Interviewer: The starting design is a 72-residue minibinder: MSIYRELNKEVMEIAQMNISSEEKDKLLLEAFIKYGKKATPEQRKIILEAMYSVFFDVDKEELKKIFERRVK

Its target is a HEPN domain-containing protein from Synechococcales, possibly one domain of it: MRPIATACCSMANPEATRLLRIARRDLKMARRLLDPDVEEPSWGWAAQQCLEKTLKAWLHSRGVQPPATHDIARLLLLLQKAGVDITELKPLRAFSTFAVQCRYDDDPGELGLDRAAWCNRAEALIEQVEIQIV

Here is the predicted structure of the unmutated complex.
């Protein structure tokens, strides 16, 4: 009898694969928003969308149904509980303060972020997750 | 620039540093304390909420005790 795991693994990864494809589209948008004439919250939204989908893809690949949350920190906690070493992912927790600031600051203007460096980190994360879902 | 924007800028910059996770945690904690000291009591509540998110793997009651002791 052939192991069911081969067919189940193929079926288990369709959502992760789809989310990573969308995350790469979000990354493309974030890279187009490196233009200094674009306000930082618009860039931050695209970057956060990319990161959320990438982390959710990782949760799917671990057999965890991701919640309908935009909270990067909660997604990281869920990955940690699923046995992922999140040490190198912890910098992404900074997007949680970005979301909290936008909620409580009535004019969330520019922070002067190194947007390109964050985009490069997002791409590295996508590549890392792509390897894990083969 | 608002206190929240200054805090977020510092948090995002620390997160990108090429240093150990433990050293980042130390710098982040000191940043939250620094801005907590500058904040009004109402702003301190909001800053503490952000601190809970950043230190998502630390007990909230423990974080609150540290923050309140240090910012007074």
């Amino acid at each position: 009898m052939r192991p069911i795991a081969t067919a189940c693994c193929s079926m288990a990864n369709p959502e992760a694969t789809r989310l990573l494809r969308i995350a790469r589209r979000d990354l493309k948008m974030a890279r187009r928003l490196l233009d200094p004439d674009v306000e930082e919250p618009s860039w931050g939204w695209a970057a956060q969308q990319c990161l959320e989908k990438t982390l959710k893809a990782w949760l799917h690949s671990r057999g965890v149904q991701p919640p309908a949350t935009h909270d990067i920190a909660r997604l990281l906690l869920l990955l940690q509980k699923a046995g992922v070493d999140i040490t190198e992912l912890k910098p992404l927790r900074a997007f949680s303060t970005f979301a909290v600031q936008c909620r409580y600051d009535d004019d969330p203007g520019e922070l002067g972020l190194d947007r390109a460096a964050w985009c490069n980190r997002a791409e590295a994360l996508i590549e890392q997750v792509e390897i894990q879902i083969v | 620039m608002s206190i929240y924007r200054e805090l977020n800028k510092e948090v995002m910059e620390i997160a990108q540093m090429n240093i150990s996770s433990e050293e980042k945690d130390k710098l982040l904690l000191e940043a939250f304390i620094k801005y907590g000291k500058k904040a009004t009591p109402e702003q301190r509540k909001i800053i503490l909420e952000a601190m809970y998110s950043v230190f998502f793997d630390v007990d909230k009651e423990e974080l609150k005790k540290i923050f309140e002791r240090r910012v007074k």

How does the binder sit?

Designer: Every structure and outcome here is computed, and nothing is measured. The binder's first helix makes most of the contacts. Its M12 rests in a hydrophobic patch of target A94, F95, L113 and W118, while its N8 hydrogen-bonds to target T97 and Q101. From the second helix, D25 forms a salt bridge with target R93. In the loop after the third, F56 lies against target A73, L76, L77, I86 and R93.

Interviewer: What do the binder mutations R5Q/K24Q do in the first round?

Designer: They are predicted to boost binding, and this design becomes the incumbent. On the first helix, Q5 gives up arginine's salt bridge with target D107 but keeps the hydrogen bond to its backbone and adds one to target D105. On the second, Q24 hydrogen-bonds to target R93, which lysine only grazed, and binder D25 gains a salt bridge with target K90. Removing a positive charge near these basic residues may help, though neither mutation is tested alone.

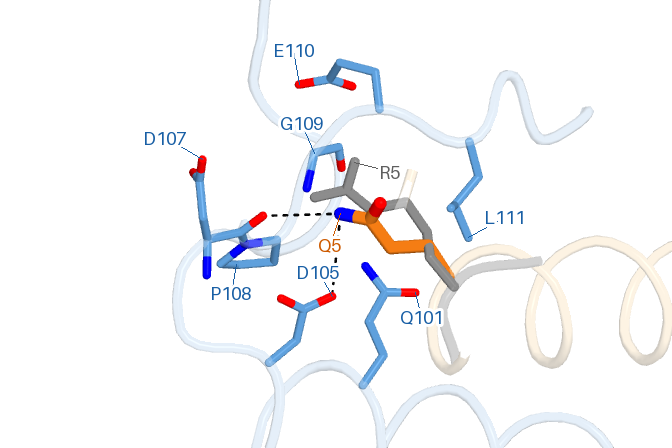
R5Q is shown with the old side chain in gray, the new one in orange, and target residues including Q101, D105 and D107 in blue. Throughout, dashed lines are the polar contacts of just the one model drawn; a bond that most other predictions lack is treated as absent in the text.

Interviewer: What about V11T/Q24T?

Designer: Predicted binding is reduced, so the incumbent stays. First-helix V11 touches target A94 and T97, whereas the more polar threonine keeps only T97. T24 loses the hydrogen bond to target R93, perhaps for lack of reach, and binder D25 loses its bridge to target K90.

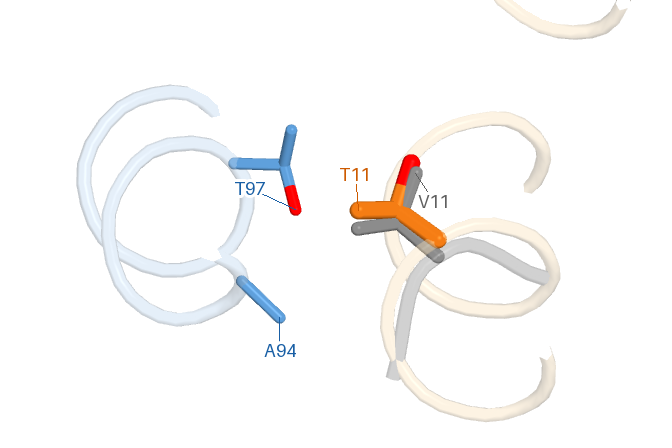
V11T is shown beside target A94 and T97.

Interviewer: How does K9D/I46R/F55D fare?

Designer: It is predicted to be very harmful. In the incumbent, K9 hydrogen-bonds to the backbone of target L111, third-helix I46 leans on target Y104, and loop residue F55 skims target R93. Putting charges in place of two hydrophobic side chains could be costly, but the variant cannot be placed reliably, so the cause stays open.

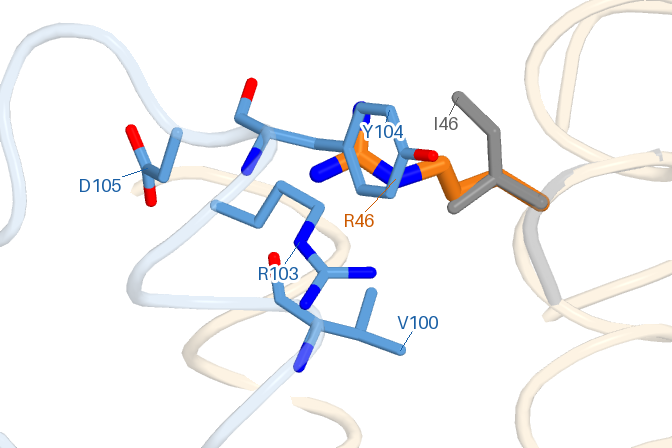
I46R is laid onto the earlier design's pose, near target V100, R103, Y104 and D105.

Interviewer: And L7K/Q16R, both on the first helix?

Designer: That design is predicted to bind far more weakly. L7 ordinarily rests against target T97, and Q16 against target W118. Extra positive charge may be unwelcome on a face bearing several arginines, although there is no dependable model of the new contacts.

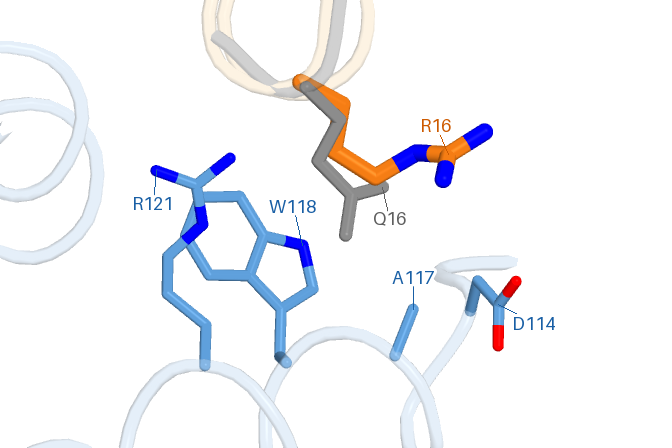
Q16R is shown with target D114, A117, W118 and R121.

Interviewer: What comes of L28E/A50W/D57E?

Designer: The modelled interface deteriorates sharply, leaving no trustworthy arrangement. Beforehand, second-helix L28 lightly touches target R93, third-helix A50 sits close to target T97 and V100, and loop residue D57 pairs with target K90. Tryptophan may be too large for the alanine's space, but either glutamate could also contribute.

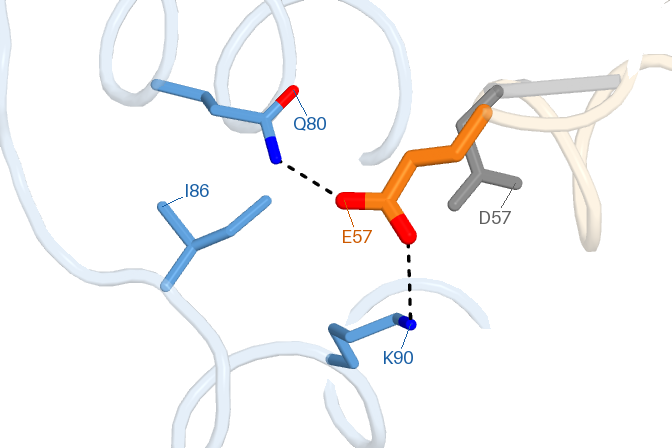
D57E is shown near target Q80, I86 and K90.

Interviewer: Where does D25K/V54M lead?

Designer: It is predicted to diminish binding greatly. D25 bridges target K90 and R93, so a lysine there would probably be repelled. Third-helix V54 nestles against target R93 and hydrogen-bonds to it through the binder's backbone. The variant's placement is too uncertain to show what methionine does.

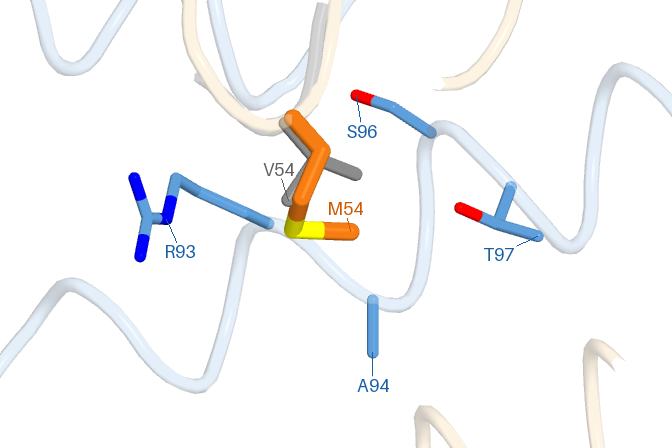
V54M is shown with target R93, A94, S96 and T97.

Interviewer: How about A15V/S53T?

Designer: The pair is predicted to be harmful. On the first helix, V15 keeps alanine's contacts with target P91 and W118 and adds A94. On the third, T53 settles against target S96, which serine hardly reached. However, binder Y4 leaves target Y104, and binder K9 loses its hydrogen bond to target L111. The extra bulk may shift the binder enough to outweigh the local gains.

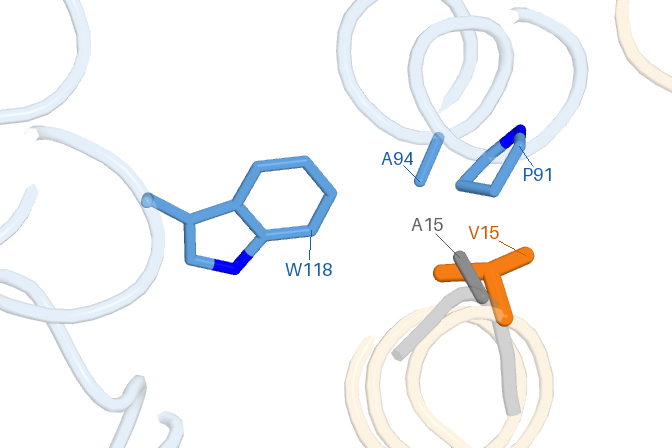
A15V is shown among target P91, A94 and W118.

Interviewer: What is the result for D25Q/F32Y?

Designer: Predicted binding is much reduced. Both positions lie on the second helix. Neutral glutamine cannot reproduce D25's salt bridges with target K90 and R93, and tyrosine adds a hydroxyl to a ring that rests on target T97. Either might matter, but no convincing complex emerges to distinguish them.

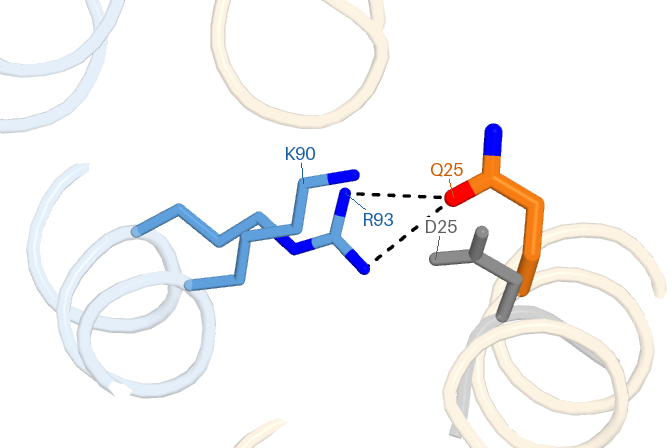
D25Q is shown beside target K90 and R93.

Interviewer: And for S2H/A15E?

Designer: Those mutations are predicted to diminish binding severely. S2, in the opening loop, hydrogen-bonds to target D105, while A15 fits against target P91 and W118. A carboxylate seems ill suited to those nonpolar rings, though that is an inference, since the new contacts cannot be established.

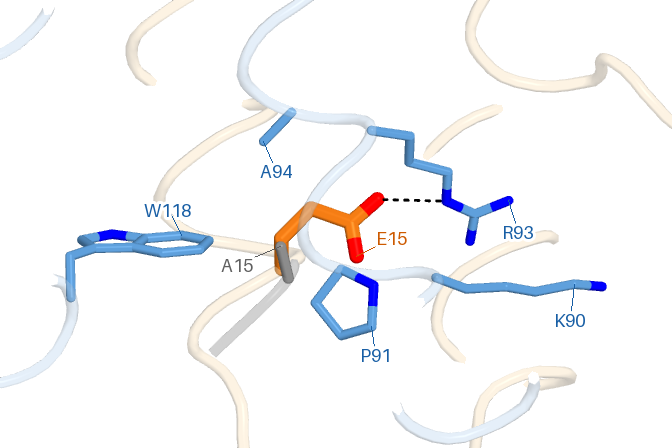
A15E is shown with target residues including P91, A94 and W118.

Interviewer: What happens with Y4I/V11R?

Designer: The design is predicted to bind more weakly. Y4's ring lies against target V100 and Y104, whereas isoleucine merely brushes target D105. R11 retains target T97 and hydrogen-bonds to the backbone of target R93, but loses valine's contact with target A94. The new bond apparently fails to repay the packing lost along the first helix.

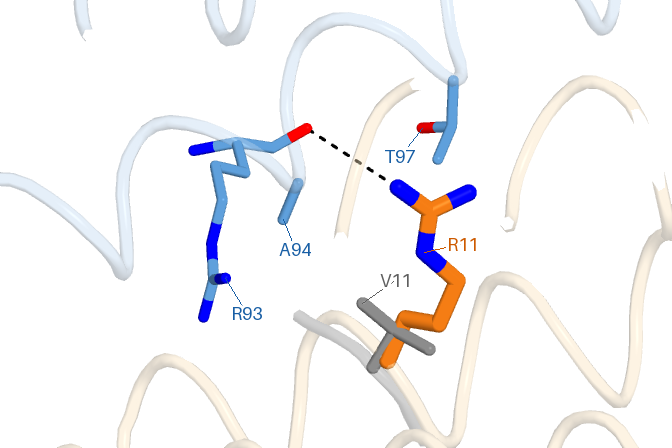
V11R is shown near target R93, A94 and T97.

Interviewer: How does A15F/V54I compare with the incumbent?

Designer: The modelled interface deteriorates. F15 keeps target P91 and reaches R93 and A94, but loses W118. I54 preserves valine's interactions with target R93 and adds T97. Meanwhile, binder N8 and V11 slip off target F98 and A94, respectively, suggesting that the larger side chains displace the first helix.

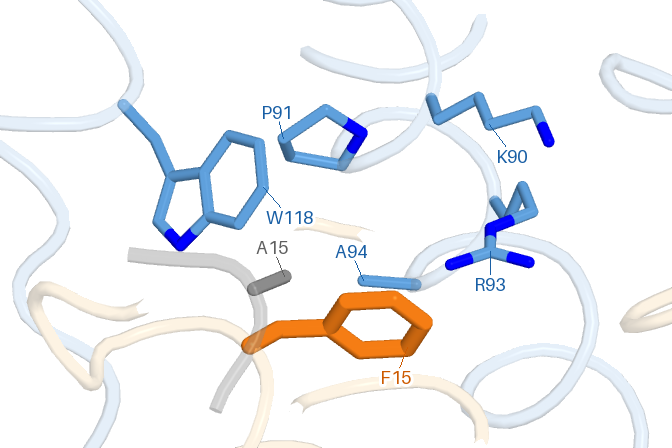
A15F is shown with target K90, P91, R93, A94 and W118.

Interviewer: What does D25E/F55Y do?

Designer: It is predicted to diminish binding. E25 keeps the negative charge and the bridge to target R93 but loses the one to K90, so length may matter as well as charge. F55 has only a glancing contact with target R93, and tyrosine makes no consistent contact at all. Binder A15 also parts from target W118.

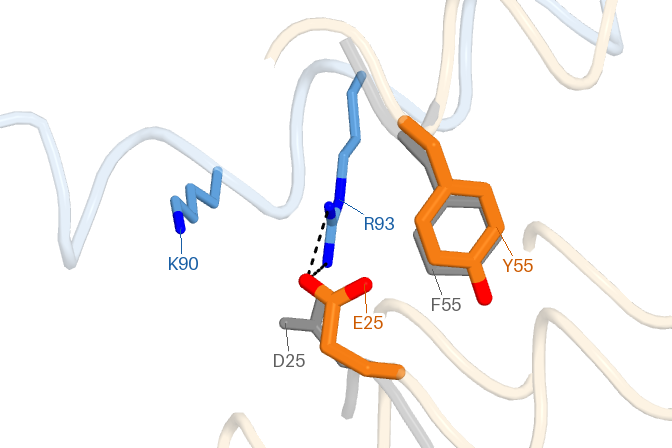
D25E and F55Y are shown with target K90 and R93.

Interviewer: What about M12F/Q16E/S53K?

Designer: This design is predicted to bind far more tightly and becomes the incumbent, carrying R5Q/K24Q with it. F12 keeps methionine's contacts with target A94, F95, L113 and W118 and adds F98, plausibly filling this aromatic patch better. E16 stays against target W118, as glutamine did, and hydrogen-bonds to both it and the backbone of target D114.

On the third helix, K53 reaches where serine scarcely did, forming a salt bridge with target D71 and lying along target S96 and V100. Binder E49 also gains a bridge to target R103. Each mutation makes chemical sense, but the credit belongs to the set.

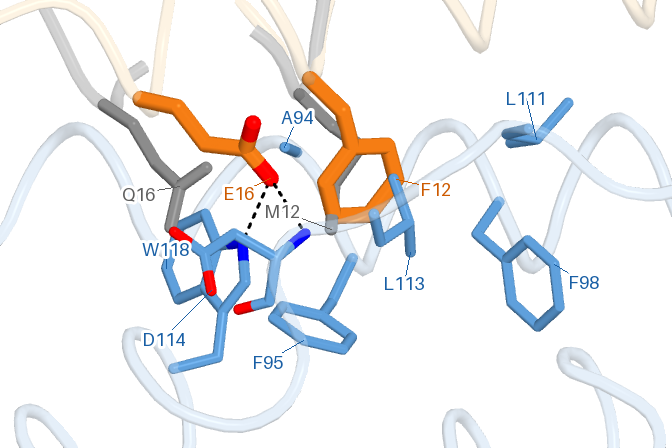
M12F and Q16E are shown with target residues including F95, F98, D114 and W118.

Interviewer: From there, how does F12N/A15S/D25N fare?

Designer: Predicted binding is greatly reduced. Small, polar N12 keeps only target L113 from phenylalanine's patch. S15 loses target W118 and hardly meets P91, while N25 trades the salt bridges for a hydrogen bond to target R93. Binder E16 gains a bridge to target R121, apparently too little to offset the lost packing and charge pairing.

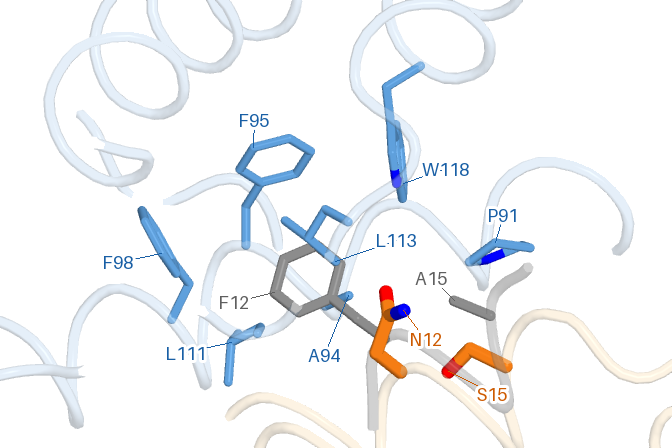
F12N and A15S are shown with target residues including P91, F95, L113 and W118.

Interviewer: And Y4F/F12L/D25K?

Designer: That combination is predicted to be very harmful. Y4, now resting on target Q101, loses its hydroxyl, leucine offers the hydrophobic patch less surface than F12, and K25 reverses the charge facing target K90 and R93. As in the earlier round with D25K, the binder has no reliable placement, which makes the reversal a suspect without isolating it.

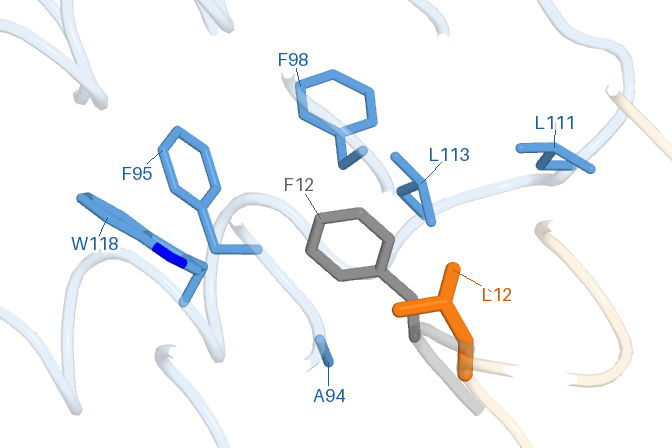
F12L is shown among target residues including F95, F98, L113 and W118.

Interviewer: What follows from K53E/F56D?

Designer: The modelled interface deteriorates markedly. E53 loses lysine's salt bridge to target D71 and makes little contact. D56 abandons phenylalanine's packing against target L76, L77, I86 and R93. It finds a salt bridge with target R74 but also sits near the negative D71. An acidic residue beside a hydrophobic surface seems a poor setting for added carboxylates.

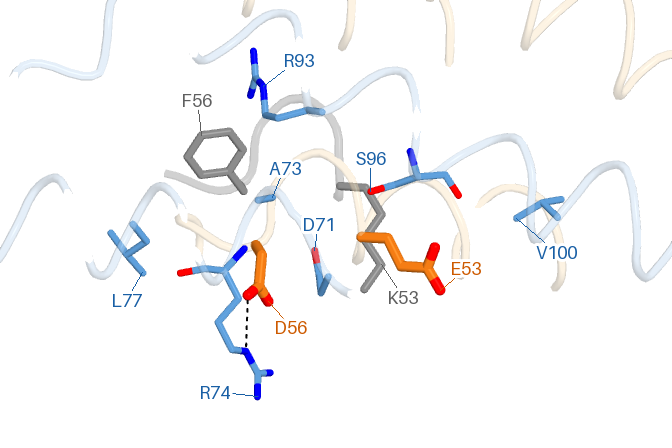
F56D and K53E are shown with target residues including D71, A73, R74 and L77.

Interviewer: How does Y4F/A15M turn out?

Designer: It is predicted to bind much more weakly. F4 touches target D105 where tyrosine touched Q101. M15 retains target P91 and W118, adds R93 and A94, and makes a backbone hydrogen bond to target R121. Yet binder D25 loses its bridge to target K90, and binder K53 leaves target V100. Crowding at position 15 is plausible, but these contacts don't fully explain so large a drop.

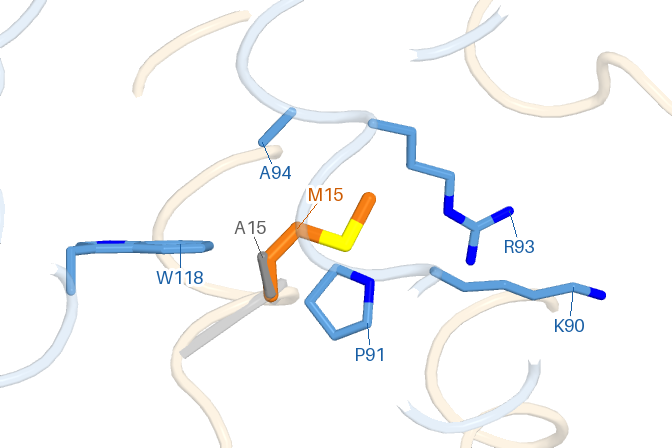
A15M is shown near target K90, P91, R93, A94 and W118.

Interviewer: What is the effect of N8G/F12M?

Designer: Predicted binding is sharply reduced. Glycine removes N8's hydrogen bonds to target T97 and Q101 and may also loosen the first helix. The restored M12 touches target A94, L113 and W118 but misses F95 and F98, both of which phenylalanine reaches. Binder E49's bridge to target R103 disappears too.

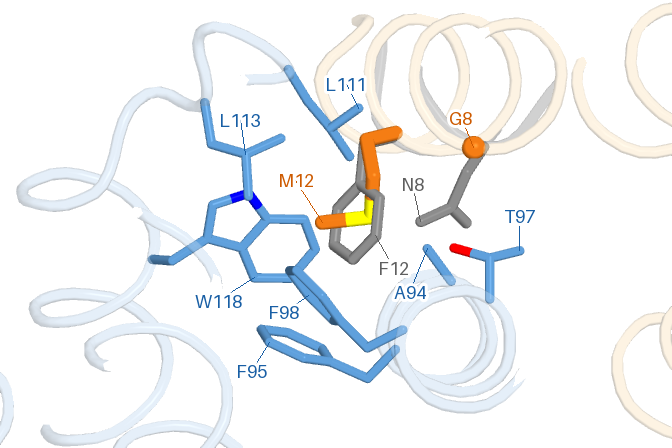
F12M and N8G are shown with target residues including F95, T97, F98 and W118.

Interviewer: And D25N/A50L?

Designer: The pair is predicted to diminish binding substantially. N25 is about the size of aspartate but uncharged, and a hydrogen bond to target R93 replaces the bridges to K90 and R93. L50 keeps alanine's contacts with target T97 and V100 and adds S96, while binder Y4 and N8 lose their packing against target Q101. Lost charge, added bulk or both could be responsible.

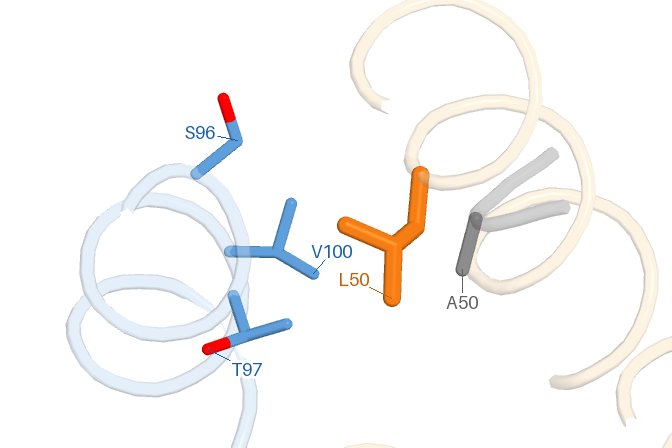
A50L is shown beside target S96, T97 and V100.

Interviewer: Which design is best overall?

Designer: The one carrying R5Q/M12F/Q16E/K24Q/S53K. It is predicted to bind far more tightly than the starting design, and its interface is modelled with confidence.

Its sequence is: MSIYQELNKEVFEIAEMNISSEEQDKLLLEAFIKYGKKATPEQRKIILEAMYKVFFDVDKEELKKIFERRVK

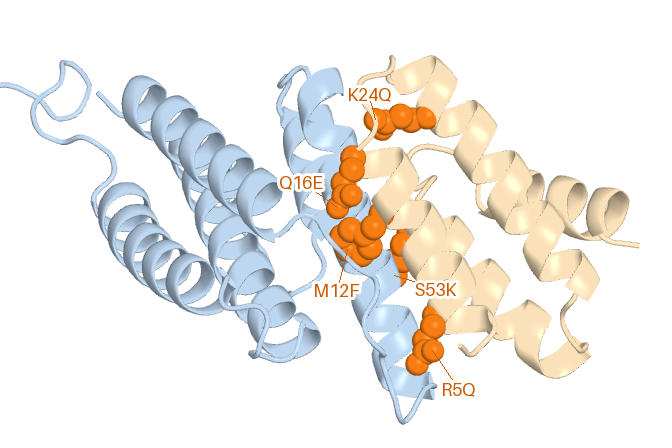
The whole final complex is shown with the target in pale blue, the binder in pale orange, and side chains that differ from the start as orange spheres.

Interviewer: So what does this target want from a binder?

Designer: The predictions favor two hydrophobic anchors, with the caution that every round changes several positions. Binder F12 occupies the patch around target F95, F98 and W118, and binder F56 covers target L76, L77 and I86. Around them, they favor matched polar partners: aspartate at binder position 25 for target K90 and R93, lysine at 53 for target D71, asparagine at 8 for target T97 and Q101, and glutamate at 16 for target W118 and the D114 backbone.

Where the helices approach the target closely, the predictions favor alanine at binder positions 15 and 50 and valine at 11 and 54. They argue against making the anchors polar, against neutralizing, reversing or lengthening D25, and against adding bulk at the alanines, where new local contacts repeatedly come with losses elsewhere.